# A helical minibinder against a MarR family regulator

The target was a DNA-binding transcriptional regulator of the MarR family from *Agrococcus jejuensis*, possibly represented here by a single domain. Its site lay mainly on the helices toward the C-terminus, where nonpolar side chains are interspersed with charged ones. The binder was a three-helix protein of 74 residues.

Target sequence: MAEAQLARRRQQDDRGPSQTTLDVLRLVVEAAERDELITPTDIARQTGLTGSGITPVLKRLVVDGLVSFTPSPQDARSKTVQPTERGGDQLAATLDARIVEAAADLDPASADAVARFLDRVRAIVDEECT

Starting binder: PSVRAVIVAALPIGAALIQARGGDTPEARALLRRAVKLLRRVRRGDLEGVDEEIERLLRELDRIQEEFRRRNRQ

Modelled complex:
């Protein structure tokens, strides 16, 4: 019982602020891609954080230049959260690294099959385009 | 699934394999970034210019793989 509880805490600590920060950044970027306004309250609800829990995460993202606040056109007391270009690039780099790790885990036969498929497609495209 | 969808899903995998196998260069990173962007465009239905981008990414993938193989023979 206590050993499993300690293991969970260590795992959470290793994934703490940077994992939460990544989740928040992802939600902000995804909302912008859909042309949707998103507020700190929306983000807190979607991440399961309290309002007091989301505020320091968003402030850190603003300080890092990854998001910005814009007054809501519907209610000047509230703010919407927008990604910056740098924020989108940071999210993309982090997600790309996870894709590379997953690719490294492919067995050699599967990796070779994907590579051969793409080589065949390229050869077909080159033939049709000459 | 359509042929386009299969190709577009495979491109990020091919690009990521270059980096995973020791080819982590700015060019390989840029290739993966572009491949993932293309996948996201296709998934949301943004198909303008997709066939041209597929062709460009396939050629760039081949170029980067050849460069990686050349360096590792030396």
């Amino acid at each position: 019982m206590a050993e499993a509880q300690l293991a969970r805490r260590r795992q959470q600590d290793d994934r703490g602020p940077s994992q939460t920060t990544l989740d928040v950044l992802r939600l902000v970027v995804e909302a912008a891609e859909r042309d949707e306004l998103i507020t700190p309250t929306d983000i807190a609800r979607q991440t399961g954080l309290t309002g007091s829990g989301i505020t320091p995460v968003l402030k850190r993202l603003v300080v890092d230049g990854l998001v910005s606040f814009t007054p809501s056109p519907q209610d000047a007391r509230s703010k919407t959260v927008q990604p910056t270009e740098r924020g989108g690039d940071q999210l993309a780099a982090t997600l790309d690294a996870r894709i590379v790790e997953a690719a490294a885990d492919l067995d050699p036969a599967s990796a070779d099959a994907v590579a051969r498929f793409l080589d065949r497609v390229r050869a077909i495209v080159d033939e049709e385009c000459t | 699934p359509s042929v386009r969808a299969v190709i577009v899903a495979a491109l990020p995998i091919g690009a990521a394999l270059i980096q995973a196998r020791g080819g982590d260069t700015p060019e390989a990173r840029a290739l993966l970034r572009r491949a993932v962007k293309l996948l996201r465009r296709v998934r949301r239905g943004d198909l303008e210019g997709v066939d041209e981008e597929i062709e460009r990414l396939l050629r760039e993938l081949d170029r980067i793989q050849e460069e990686f193989r050349r360096r590792n023979r030396q």

The structures and the effects of all mutations were computed by a predictive model, and none was measured. In the starting complex, binder helix 1 lay along the target from I99 to V121, helix 2 met target E33, A92 and D96, and helix 3 ran from target L118 to D126. Each mutant was made from the current lead, the best design up to that point, and compared with it.

## The nonpolar surface and its acidic border

The first mutant combined Q19->I with L61->Y and scored above the starting design. Binder position 19, in helix 1, still rested on target V100, and position 61, in helix 3, on target L118. Isoleucine plausibly suits a valine neighbour better than a polar amide does, while tyrosine offers a broad ring to pack against. Contacts also shifted elsewhere, including a new salt bridge from binder R69 to target D119. Neither mutation could be credited alone, and both were carried forward.

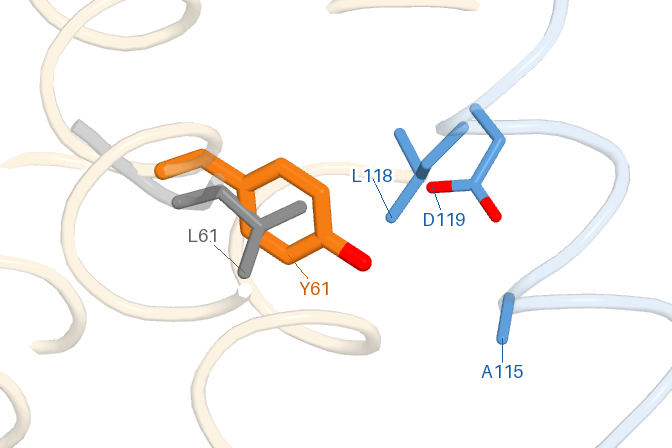
L61->Y beside target A115, L118 and D119, with the old side chain in gray, the new one in orange and target residues in blue. Only one of the repeated predictions is pictured each time, with dashes for its possible hydrogen bonds; some don't hold up in repeat predictions, and the text doesn't count them.

A16->L with R21->V, both in helix 1, brought a large predicted loss. Binder A16 had sat against target I99 and V100, and R21 had formed a salt bridge with target D112 in the starting complex. The model could not place the mutant with confidence. Leucine may have crowded a space suited to alanine, and valine could not supply the charge pair.

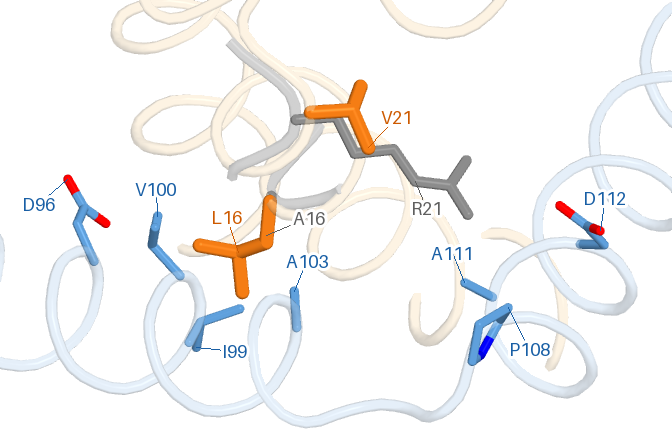
A16->L and R21->V laid onto the earlier design's pose, near target I99, V100 and D112.

With R40->E alone, the design was less likely to bind, by the model. Binder R40, in helix 2, had paired with target E33, and its replacement left no reliable pose. The reversal presumably turned an attraction into a repulsion at this acidic patch.

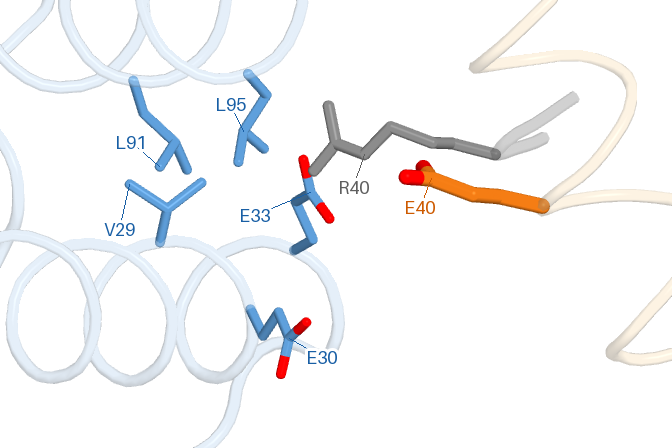
R40->E near target E30 and E33.

V36->T made no appreciable difference to the prediction and was not adopted. Both side chains, on binder helix 2, only grazed target D96 and I99. Threonine is close to valine in shape, and so marginal a contact apparently tolerated its hydroxyl group.

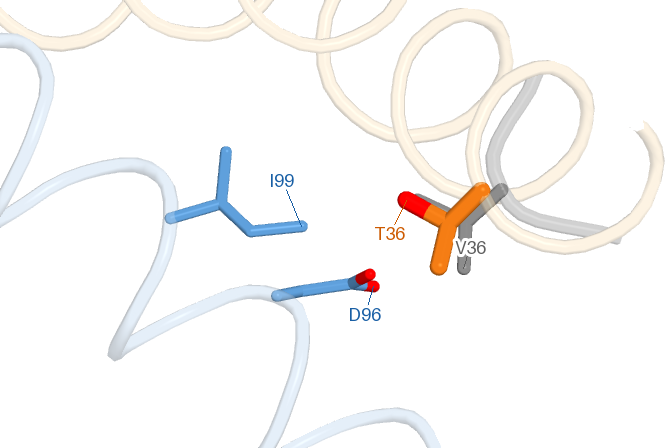
V36->T beside target D96 and I99.

I19->L scored about level with the current lead, so isoleucine stayed. Either residue lay against target V100, and binder L11 regained a contact with target L118 that the first mutant had lost. Position 19 seemed indifferent to the branching of these equally sized side chains.

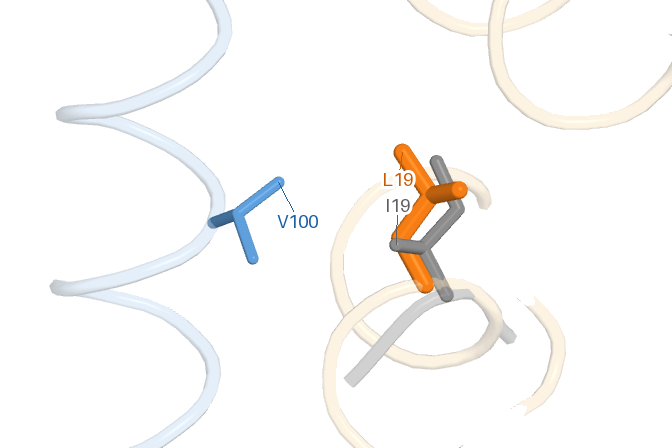
I19->L against target V100.

## Helix 3 and the charged flanks

D62->A produced a large predicted gain and became the current lead. Binder D62 had packed against target R122, and alanine kept that contact. In the starting complex the aspartate had also formed a salt bridge with R122, but it lay close to the like-charged target D119, and the bridge was absent after the first mutant. Removing a poorly compensated negative charge was therefore a plausible explanation. Helix 1 also made additional contacts, with binder I7, L11 and L17 reaching target F117, L118 and L106, respectively.

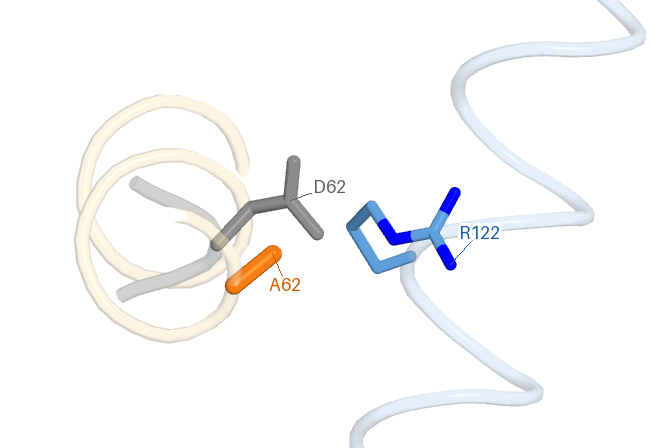
D62->A beside target R122.

The mutant carrying R44->Y and L58->Q was a far poorer predicted binder. In helix 2, tyrosine exchanged the salt bridge to target E33 for a hydrogen bond with it and packing against target E30, E33 and R34. In helix 3, binder L58 had lain on target V121 and R122, whereas glutamine found no stable partner. Helix 1 also lost contacts with target F117 and L118. The missing leucine may have loosened this nonpolar cluster, although the lost charge pair could have contributed too.

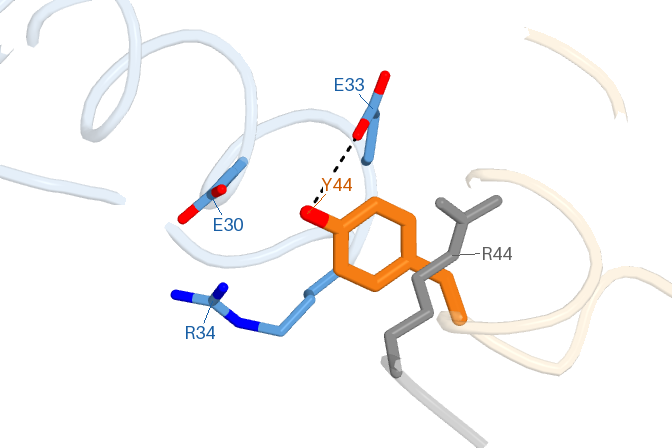
R44->Y beside target E30, E33 and R34.

Together, G14->L, R33->I and A62->N scored far below the current lead. Binder G14, in helix 1, had just brushed target V114 and L118. Binder R33 had packed on target A92 and D96, forming a salt bridge with the latter, and A62 had touched target R122. No dependable arrangement emerged for the mutant. Added bulk at 14, lost charge at 33 and a polar group at 62 were all possible causes.

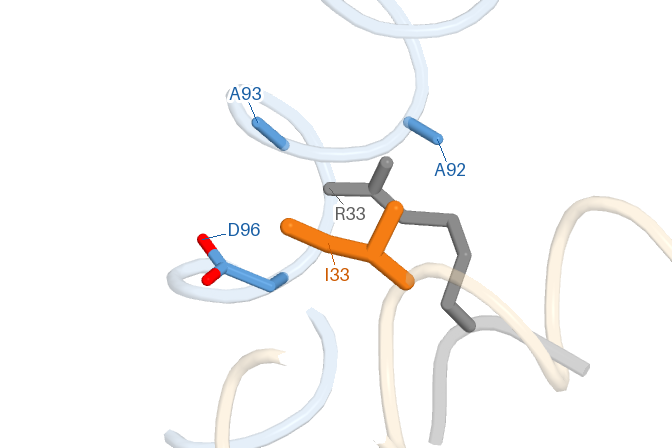
R33->I near target A92, A93 and D96.

I19->R and L32->E gave a design predicted to bind much more weakly. The binder's isoleucine had covered target V100, and its leucine, in helix 2, had rested against target D96. The new pose was uncertain, but the chemistry suggested two mismatches: a charged group over a valine, and a glutamate next to an aspartate.

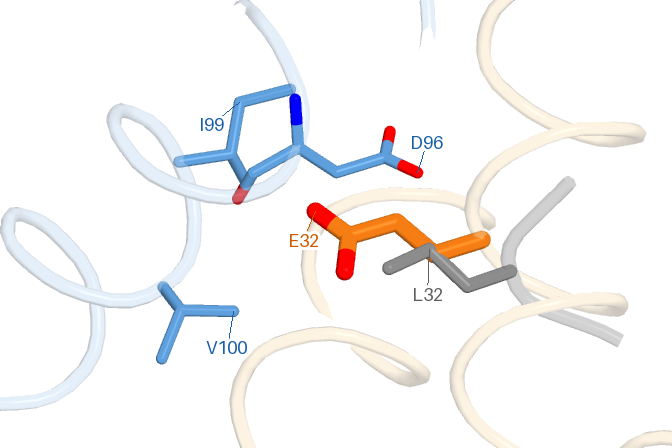
L32->E near target D96, I99 and V100.

## Helix 1 and the surface from I99 to L118

Pairing A10->F with Y61->M led to a predicted loss. Binder F10 touched target F117 and L118 as alanine had, and M61 remained on target L118. However, binder I7 and L11 lost their contacts with target F117 and L118, respectively. The rigid phenyl ring may have displaced these neighbours, or methionine may have supported the cluster less well than tyrosine.

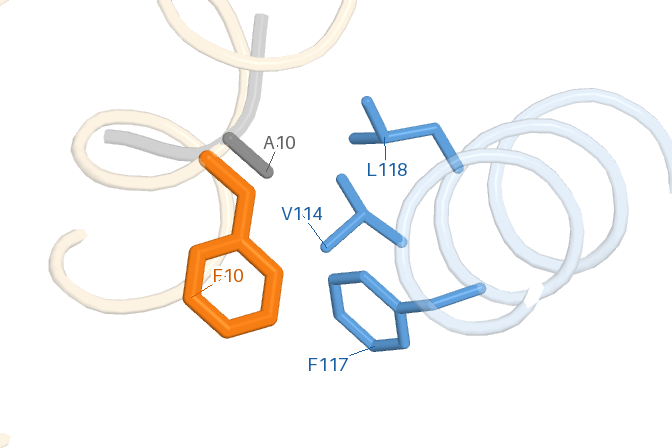
A10->F beside target V114, F117 and L118.

A10->L, I13->L and L17->I, all in helix 1, made a better predicted binder, which became the current lead. Binder L10 kept target F117 but gave up L118. Position 13 moved from target V114 to A103 and L106, while I17 retained target L106, A111 and V114 and released A103. Elsewhere, binder P12, A20 and V36 gained contacts with target I99, A103 and L95, respectively. The three side chains remained aliphatic, so the improvement probably reflected a better fit of shapes, though their individual shares were unresolved.

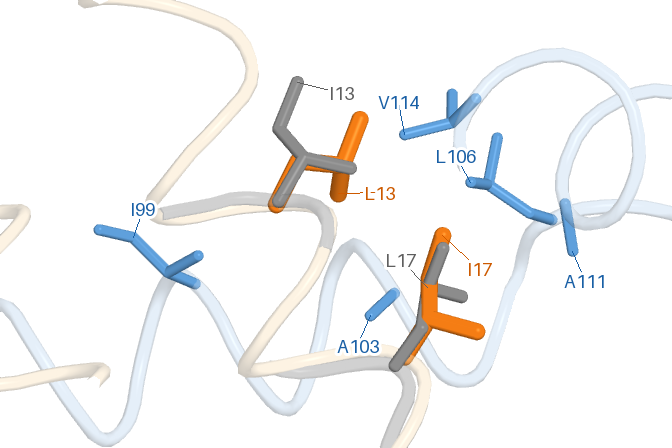
L17->I and I13->L among target I99, A103, L106, A111 and V114.

A16->E, I19->Y and R59->V left the design far less likely to bind, by the model. Binder A16 and I19 had together covered target I99 and V100, and R59, in helix 3, had paired with target D126. The mutant had no well-defined pose. A carboxylate at 16 would be costly to bury against nonpolar residues, but the larger ring at 19 and the missing salt bridge could also have mattered.

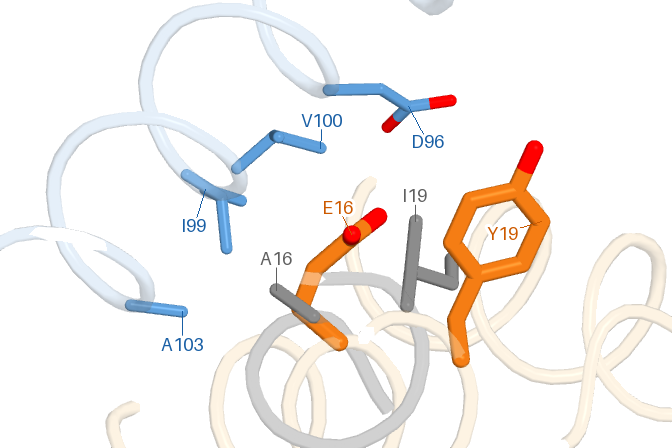
A16->E and I19->Y near target D96, I99, V100 and A103.

## Contacts around F117, D126 and D96

R59->F on its own left the prediction essentially unchanged and was not kept. The salt bridge to target D126 gave way to packing of the ring against target R122 and D126. The charge pair thus appeared replaceable, perhaps because the new packing compensated for it.

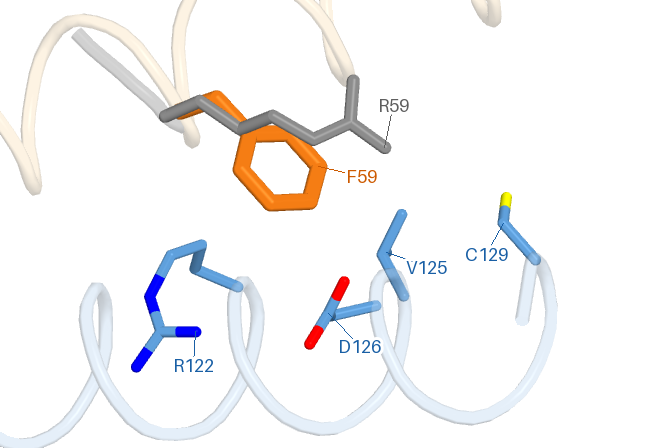
R59->F beside target R122, V125, D126 and C129.

A large predicted loss followed V6->F, V36->L and E55->I, one mutation in each helix. Binder positions 6 and 55 stayed on target F117 and V125, respectively, while position 36 shifted from target L95 to I99. Binder P12 lost its contact with target I99, and R44 no longer packed on target E33. These modest rearrangements did not clearly explain the size of the loss, but added hydrophobicity was evidently no guarantee of improvement.

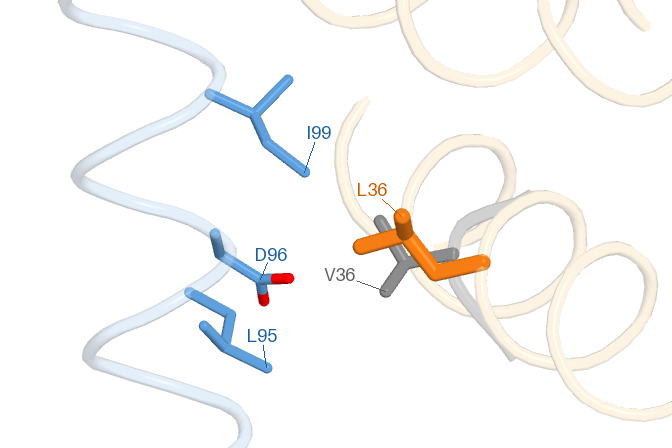
V36->L beside target L95, D96 and I99.

L11->F, A16->Y and Y61->W also scored far below the current lead. Binder L11 and Y61 had both rested on target L118, and A16 on target I99 and V100. With all three enlarged, the model found no convincing placement, which suggested overcrowding. Every replacement of A16 had now accompanied a large loss, although always alongside other mutations.

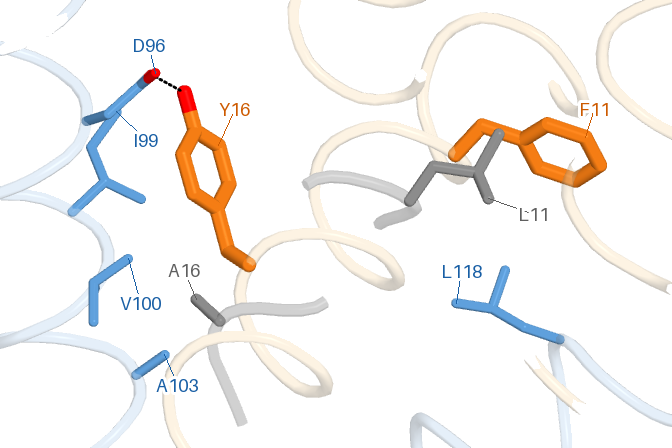
A16->Y and L11->F near target I99, V100, A103 and L118.

R33->N with Q65->A was predicted to bind more weakly. The short, neutral asparagine only skimmed target A92 and D96, losing the arginine's packing and salt bridge. In helix 3, binder Q65 had lightly touched target A115, and alanine made no lasting contact. New contacts from binder L32 to target I99 and from R44 to target R34 did not compensate. Position 33 gave up more and seemed the likelier cause, though it was not tested alone.

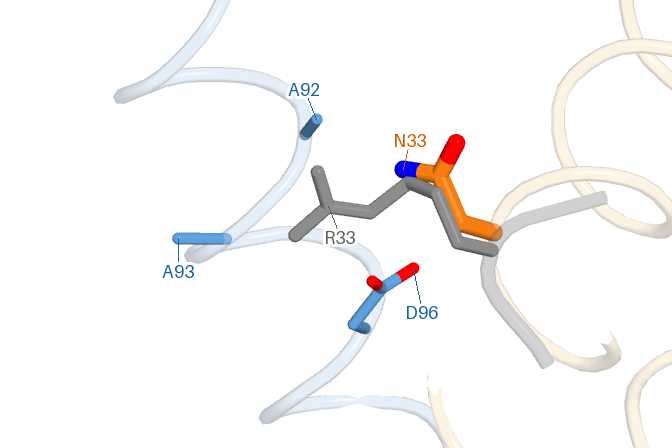
R33->N beside target A92, A93 and D96.

## The interface as a whole

The best design carried A10->L, I13->L, L17->I, Q19->I, L61->Y and D62->A. It scored far above the starting design, and its interface was predicted with confidence.

Final binder: PSVRAVIVALLPLGAAIIIARGGDTPEARALLRRAVKLLRRVRRGDLEGVDEEIERLLREYARIQEEFRRRNRQ

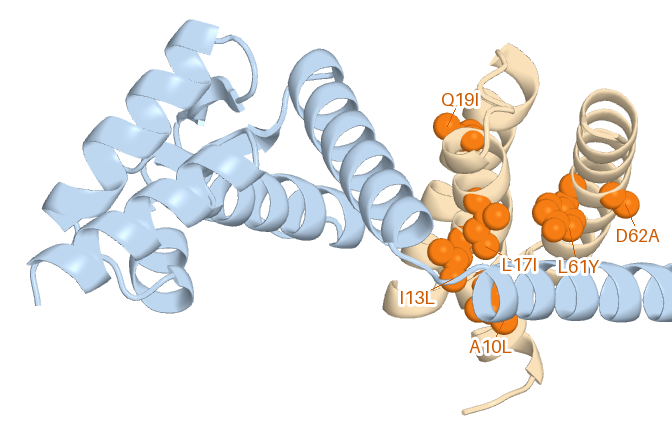
The final complex, with the target in pale blue, the binder in pale orange and the side chains that differ from the start as orange spheres.

The predictions favored a closely fitted, mostly aliphatic face on binder helix 1. V6, I7, L10 and L11 covered target F117, L118 and V121, while L13 and I17 covered target A103, L106, A111 and V114. Isoleucine or leucine served at 19, against target V100, and alanine appeared the safest choice at 16. On helix 3, the favored residues were leucine at 58 against target V121 and R122, tyrosine at 61 against target L118, and alanine at 62 against target R122.

At the acidic border, the model favored arginines on helix 2, with binder R33 facing target D96 and R40 and R44 facing target E33. Binder position 59 accepted either arginine or phenylalanine. The clearest things to avoid, each isolated by a single mutation, were glutamate at 40 and aspartate at 62. Mutants with several changes also argued, less directly, against an acid at 32, polar residues at 19 or 58, larger side chains at 14 or 16, and additional aromatic bulk around target F117 and L118.